Designing a minibinder against intraflagellar transport protein 56

Our target is intraflagellar transport protein 56 from Ecdysozoa.

Here is its sequence: MTTGRQCMASTFFLMKQFEDVLLYLSSVKTYFPNDDAFNFNYAQAKAATGAYAEAEETFLLIQSEKVRSDYVYLSWLARCYIMNRKARLAWELYLKMETSAESFSLLQVIANDCYKMGQFYYSAKAFDVLERLDPNPEYWEGKRGACIGLFQMIIANLEPK

And here is the minibinder we start from: SPPPVHEDGLEDPEAKAEIERIIADYRRRIARGDGDEEDINREFLDALARVLRSLGMKLGAVMVDVDGNFTILAKTADGLSVNRFQ

The two are predicted to dock like this:
Amino acid sequence: MTTGRQCMASTFFLMKQFEDVLLYLSSVKTYFPNDDAFNFNYAQAKAATGAYAEAEETFLLIQSEKVRSDYVYLSWLARCYIMNRKARLAWELYLKMETSAESFSLLQVIANDCYKMGQFYYSAKAFDVLERLDPNPEYWEGKRGACIGLFQMIIANLEPK
Amino acid sequence: SPPPVHEDGLEDPEAKAEIERIIADYRRRIARGDGDEEDINREFLDALARVLRSLGMKLGAVMVDVDGNFTILAKTADGLSVNRFQ
């Protein structure tokens, strides 16, 4: 049985040579103007190689509502937002989803990735919702850790005015 | 200037049918969860590359959309071949 990490239907997991895939797609980009399928794969290659700002920009070029509502798209865009220190936008993606197994999975991405990035307010919000939906000690502990992290940042005056 | 792009550049019906069979087999193997996913992916890409090479083409990229449709990009002697499979 595959994990949640295997829900993406991207060529990038097939090749595992993400830098080479990115270079190839870049070389043929001009042949696919305004092509949502191309941009979907291109943005994933950019994200997989750490170019999150470019990936975010490319995902946002996609116009198809079917693609924009797909979990693979939403999870990658949310991760790009979080890596670009835009946790609020990732949270807003979650808020627009109907409650489902997919929205629960996106909460897990937000909770964990925001925690790792030190965006503790949104990490705590996500863990709080996860705990309410599924009372699991890990979510309660994640919320506590995120709240402590937020408090420590406030005490240390790490946030600019 | 950019090289020409050949939409549906696979002109050999037997090669197209073989690629369709390779894709169907890949989808079946992934759906069943049989074996190591990395090995399944490698065998899939190797099979595609073999068919393309028999036509003088080099596999460039395999793209997948949200519906699971494949677009296979291959370098030809004079340009880029774009082949879409549902």

Every structure and binding outcome we discuss is a computer prediction, not a measurement.

We begin with Leu73Pro, in the binder's second strand, where leucine rests against the target's Tyr24 and Phe32. This variant is predicted to bind far worse, so the starting design remains our template, the best design so far. No reliable binding pose emerges. Proline lacks a backbone amide hydrogen, so it probably disturbs the strand while also removing hydrophobic contact.

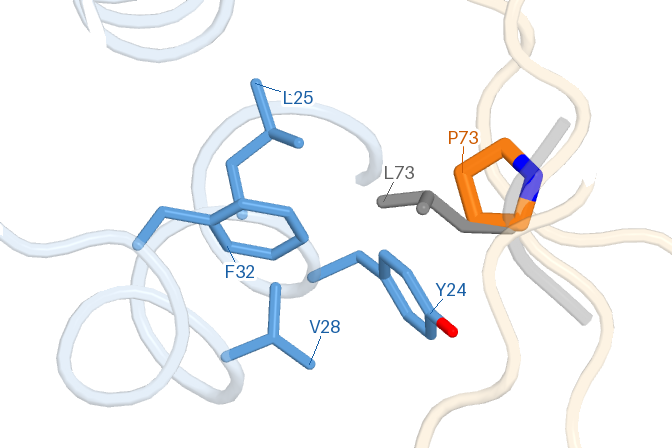
Leu73Pro overlaid on the template's pose, with the old side chain gray, the new one orange, and target Tyr24, Leu25, Val28 and Phe32 blue. These views use one predicted model apiece and draw its polar contacts as dashes; the description keeps to bonds found in a majority of the models.

Gly60Leu adds a side chain in the first strand, where glycine only grazes the target's Tyr24. The modelled interaction gets much weaker, and we keep glycine. The binder cannot be placed with confidence, perhaps because this spot has little room for leucine.

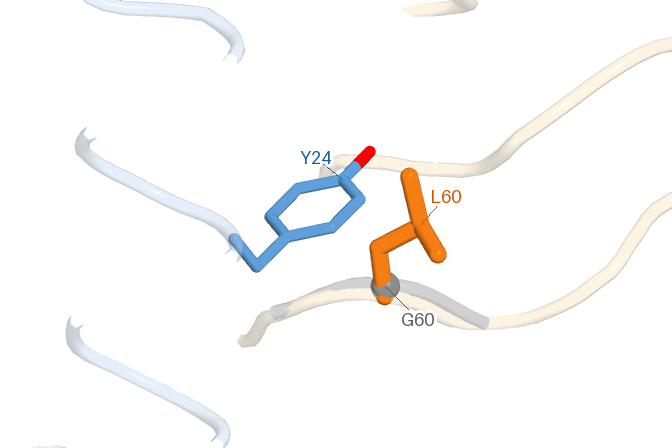
Gly60Leu laid onto the template's pose, beside target Tyr24.

In the same strand, Val64Thr changes a residue whose backbone hydrogen-bonds to the target's Asn41. The predicted effect is positive, and this variant becomes the template. The backbone bond persists, and binder Val66 gains contact with target Lys66. Threonine keeps the branched shape that suits a strand, and its hydroxyl may be more comfortable in these partly polar surroundings.

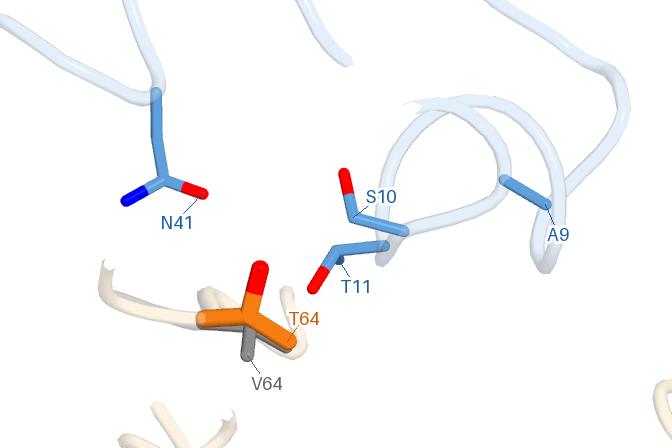
Val64Thr with target Ala9, Ser10, Thr11 and Asn41.

Next door, Asp65Val replaces an aspartate that just brushes the target's Phe40. The modelled interface deteriorates sharply, so aspartate stays. There is no dependable pose, and such a marginal contact does not explain so large a loss.

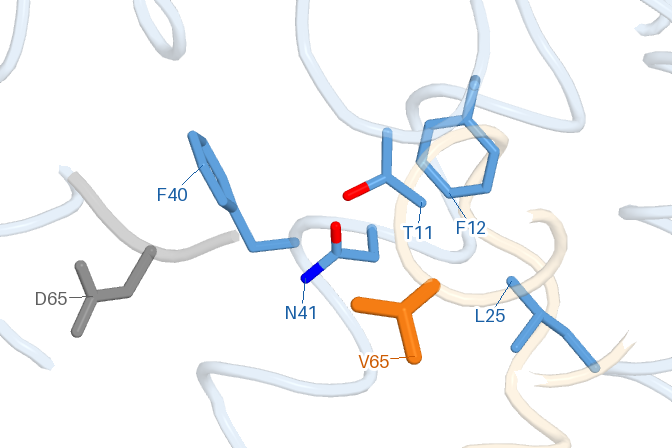
Asp65Val on the template's pose, near target Thr11, Phe12, Phe40 and Asn41.

Leu45Met takes us to the binder's second helix, where leucine lies against the target's Leu14 and Met15. Predicted binding is essentially unchanged, and we stay with leucine. Methionine makes no consistent contact with the target, which suggests that this bit of packing contributes little.

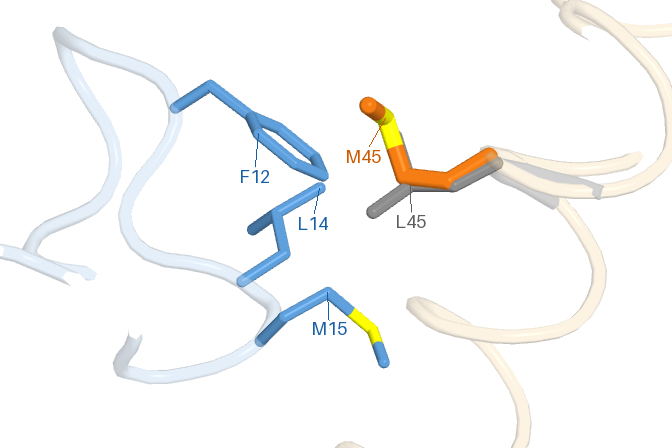
Leu45Met with target Phe12, Leu14 and Met15.

Pro2Arg alters the binder's N-terminal loop, at a proline touching the target's Tyr31. The predicted effect is neutral, and the template stands. Arginine finds no lasting partner, so the contact from this position seems dispensable.

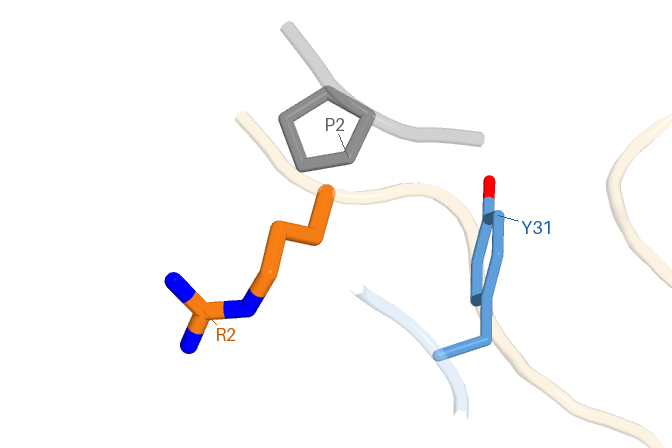
Pro2Arg near target Tyr31.

Now consider Leu45Asp/Ala61Leu/Val62Arg/Asp65Gln. On the binder's helix, Leu45 contacts target Leu14 and Met15. In its first strand, Ala61 sits against target Tyr24, while Val62 and Asp65 skim target Thr11 and Phe40, respectively. The combination is predicted to diminish binding greatly, and none of it is kept. No convincing pose remains. Putting charges in place of hydrophobic residues, or crowding the target's tyrosine, could be responsible, but we cannot single out one mutation.

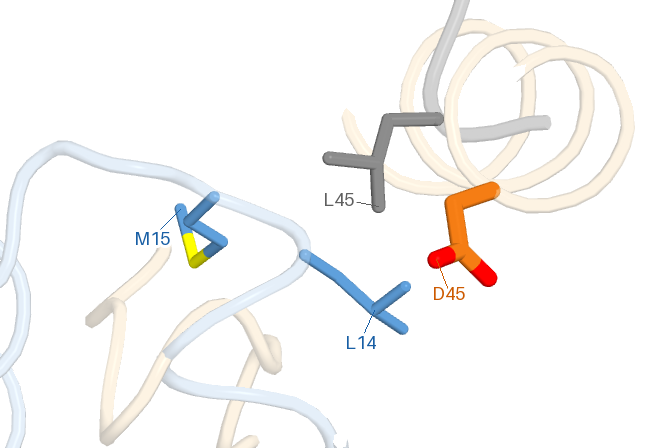
Leu45Asp from this variant, overlaid on the template's pose by target Leu14 and Met15.

Asp65Glu keeps the charge and adds one methylene to the residue that lightly touches target Phe40. This variant is predicted to bind much worse and is set aside. It has no trustworthy pose. With valine and glutamate both costly here, aspartate's particular length and polarity may support the binder's local structure, though the contacts cannot tell us.

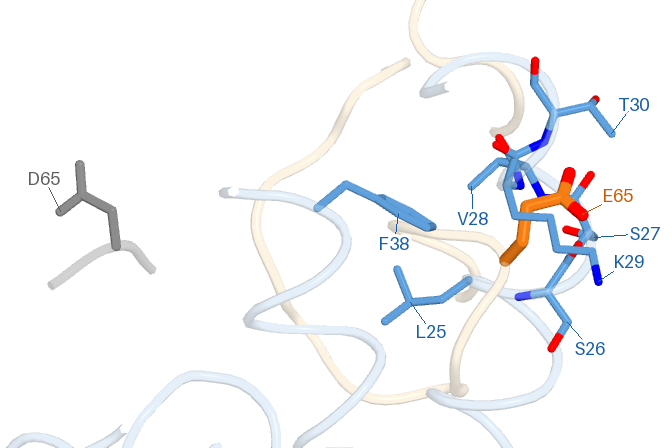
Asp65Glu on the template's pose, with target residues including Leu25, Val28, Lys29 and Phe38.

His6Leu changes an N-terminal loop residue with no regular target contact. The modelled interaction holds about level, so histidine stays. Binder Leu6 and Pro4 now lean on target Tyr31, while binder Pro2, Pro3 and Val5 stop packing there. The loop apparently trades one way of covering the ring for another.

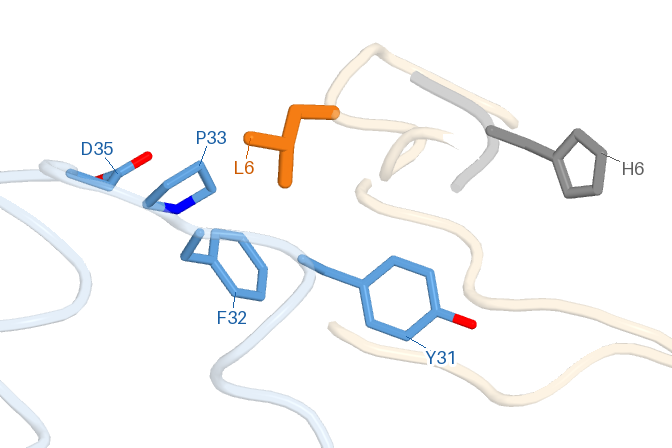
His6Leu, with the old binder laid onto the new pose, near target Tyr31, Phe32 and Pro33.

We return to Gly60Leu, now on the template carrying Thr64, where glycine still only grazes target Tyr24. The predicted effect is strongly negative, and the template is unchanged. Leucine does reach that tyrosine, but the binder shifts. Its Phe44 meets target Phe12 and its Arg84 forms a salt bridge with target Asp35, while its Pro3, Asn41 and Ala61 lose their packing against target Tyr31, Leu14 and Tyr24, respectively. The added bulk probably forces a poorer fit.

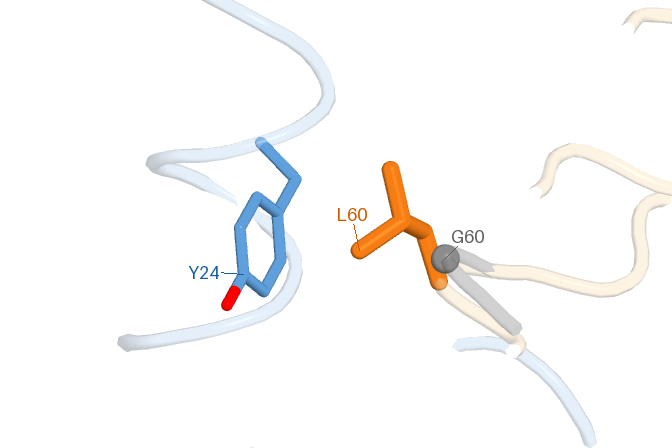
Gly60Leu beside target Tyr24.

Leu73Ile moves a branch in the side chain that contacts target Tyr24 and Phe32. The modelled interaction gets weaker, so we retain leucine. Isoleucine touches both rings, but the pose moves and binder Asn41 loses target Leu14. Taken with the proline variant, this suggests that leucine's shape matters here.

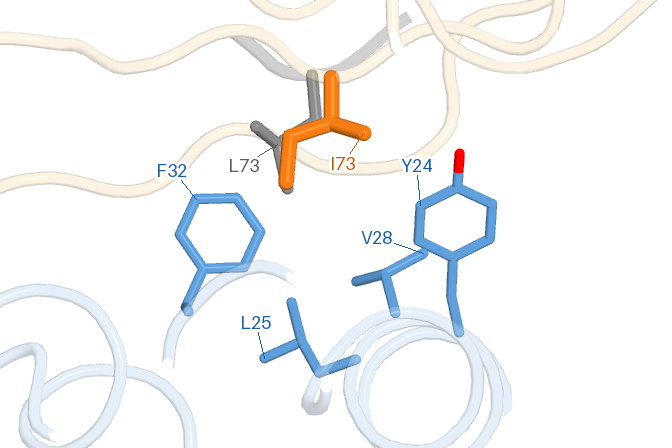
Leu73Ile with target Tyr24, Leu25, Val28 and Phe32.

Pro3Thr replaces a loop proline that lies against target Tyr31 and hydrogen-bonds to it through the binder's backbone. The variant is predicted to bind about equally well and is not adopted. Threonine preserves both interactions, which may be why little changes, although the pose shifts and binder Pro2 leaves that tyrosine.

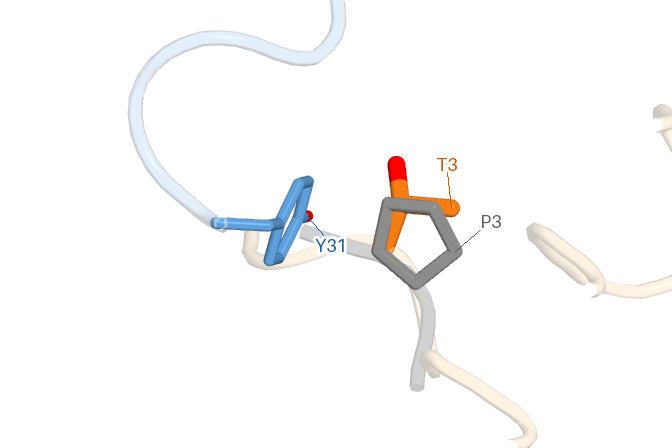
Pro3Thr beside target Tyr31.

Asn41Tyr concerns the binder's own Asn41, which touches target Leu14 from the second helix. The mutation is predicted to boost binding, and it joins Thr64 in the template. The pose adjusts, with tyrosine lying against target Phe13 and Gln17, and binder Arg42 also reaching that phenylalanine. A broad aromatic ring probably covers this face of the target helix better than a small amide does.

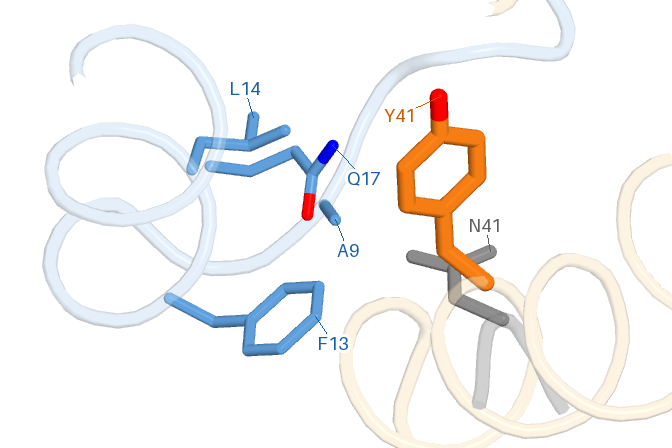
Asn41Tyr with target Ala9, Phe13, Leu14 and Gln17.

Val66Tyr puts the same ring in a binder loop, where valine nestles among target Phe40, Lys66, Val67 and Asp70. Here the modelled interface deteriorates badly, and valine stays. No clear pose is found. The likely reason is that a site fitting closely around valine cannot accommodate tyrosine.

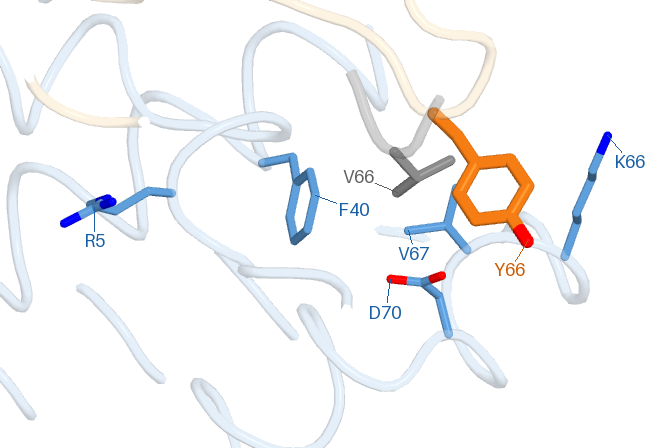
Val66Tyr with target Phe40, Lys66, Val67 and Asp70.

Met63Asn changes a first-strand residue that reaches target Leu25, Phe38 and Asn41. Predicted binding becomes far weaker, so we keep methionine. The variant has no reliable placement. Asparagine is presumably too short and polar to fill this largely hydrophobic site.

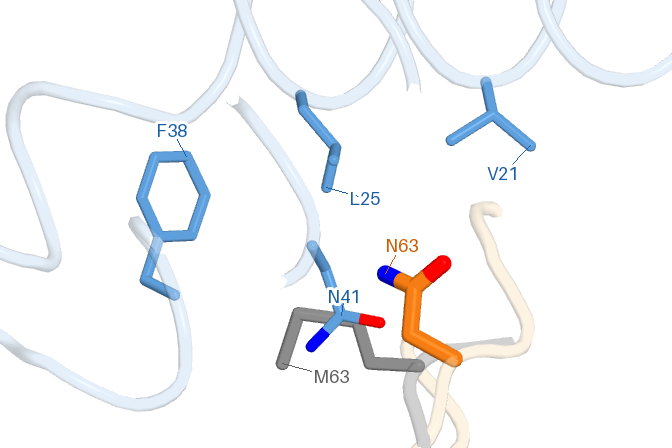
Met63Asn on the template's pose, among target Val21, Leu25, Phe38 and Asn41.

With Pro3Arg we revisit the proline resting on target Tyr31. The mutation is predicted to diminish binding severely and is dropped. The pose becomes uncertain. Since threonine was tolerated, albeit on an earlier template, arginine's length or charge is a likelier cause than the loss of proline itself.

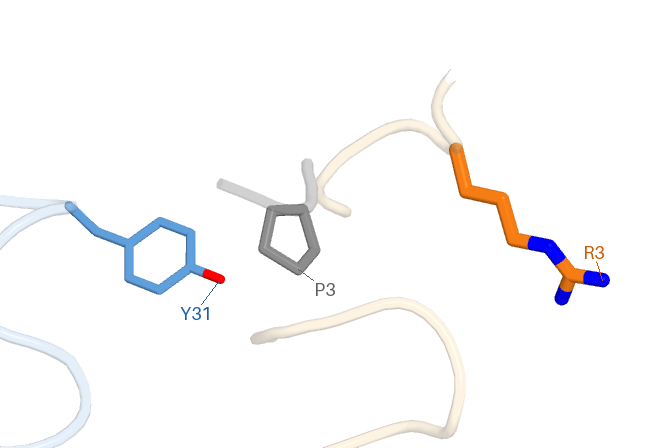
Pro3Arg overlaid on the template's pose at target Tyr31.

Pro3Phe/Glu37Asp/Glu38Asp/Asp67Asn spans several regions. Binder Pro3 contacts target Tyr31, and binder Asp67, in another loop, forms a salt bridge with target Lys66. On the binder's second helix, Glu37 has no stable target partner, while Glu38 hydrogen-bonds to target Ser10 and lies against it and Phe13. The modelled interaction gets far weaker, and the template stands. No credible pose emerges. Losing the salt bridge or enlarging binder residue 3 might contribute, but the effects cannot be separated.

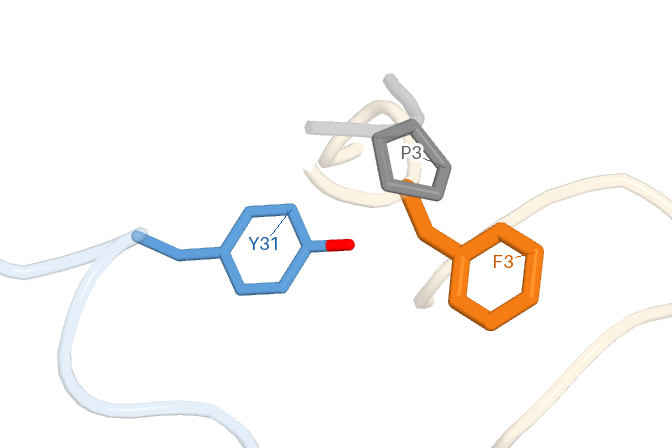
Pro3Phe from this variant, laid onto the template's pose by target Tyr31.

Glu38Asn/Arg42Glu/Lys75Asn/Leu80Pro involves the second helix and the second and third strands. Binder Glu38 contacts target Ser10 and Phe13, and binder Arg42 shares that phenylalanine. Binder Lys75 scarcely reaches target Tyr24, while binder Leu80 covers target Tyr31 and Phe32. The modelled interface improves, and all four mutations enter the template.

Binder Asn38 now hydrogen-bonds to the backbone of target Ser10 and touches target Phe13 and Leu14, while binder Glu42 stays against the phenylalanine. Binder Asn75 both packs against and hydrogen-bonds to target Tyr24, and binder Pro80 meets target Val28 and Tyr31. Elsewhere, binder Pro2 moves from target Tyr31 to Pro33, binder Val5 and Leu73 pick up target Phe32, and binder Met63 loses target Leu25. The short amides may allow a closer, hydrogen-bonded fit, but no single mutation can take the credit.

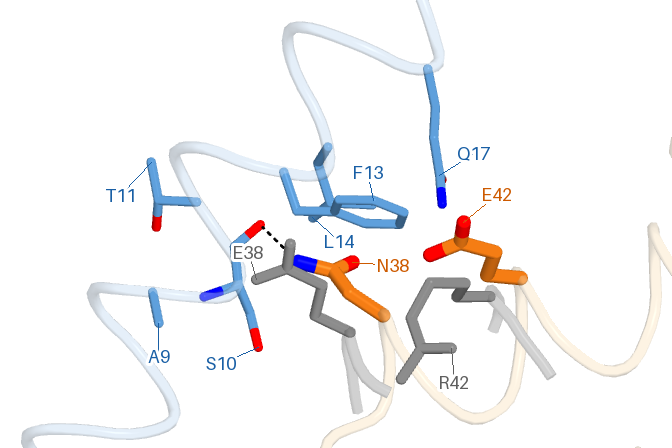
Glu38Asn/Arg42Glu with target residues including Ser10, Phe13, Leu14 and Gln17.

Our best design therefore carries Glu38Asn/Asn41Tyr/Arg42Glu/Val64Thr/Lys75Asn/Leu80Pro, and it is predicted to bind far better than the starting design, with a confidently modelled interface.

Here is its sequence: SPPPVHEDGLEDPEAKAEIERIIADYRRRIARGDGDENDIYEEFLDALARVLRSLGMKLGAVMTDVDGNFTILANTADGPSVNRFQ

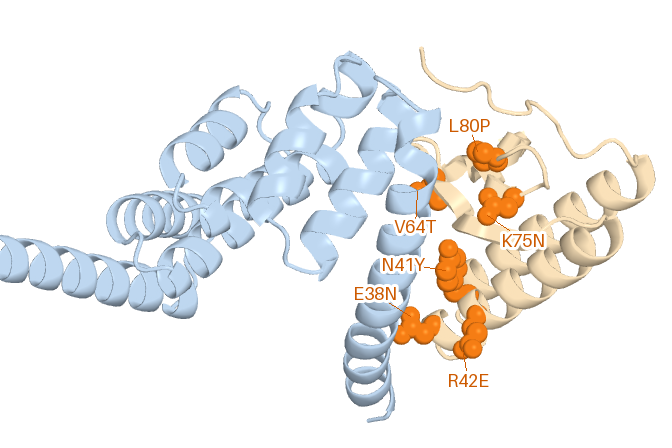
The whole final complex, with the target pale blue, the binder pale orange, and side chains that differ from the start as orange spheres.

So what does this target want? The predictions favor closely fitted hydrophobic side chains over its aromatic residues. Binder Ala61 and Leu73 cover target Tyr24, and binder Pro3, Val5, Leu73, Pro80 and Val82 gather around target Tyr31 and Phe32. They also favor a long, nonpolar methionine at binder position 63 against target Phe38, threonine at 64 with its backbone bonded to target Asn41, and a compact valine at 66 beside target Phe40. Binder Asp67 supplies a salt bridge to target Lys66, though its value is never tested alone.

Along the target helix bearing Ser10, Phe13 and Gln17, the predictions favor an aromatic tyrosine at binder position 41, which ends up against the glutamine. Hydrogen-bonding asparagines at binder positions 38 and 75 are supported only as a set with Glu42 and Pro80.

Binder positions 2, 6 and 45 tolerate the single mutations tried, without predicted gain. What the predictions tell us to avoid in the binder is bulk at 60 or 66, a short polar residue at 63, arginine at 3, proline or isoleucine at 73, and replacing Asp65, however little it appears to touch the target.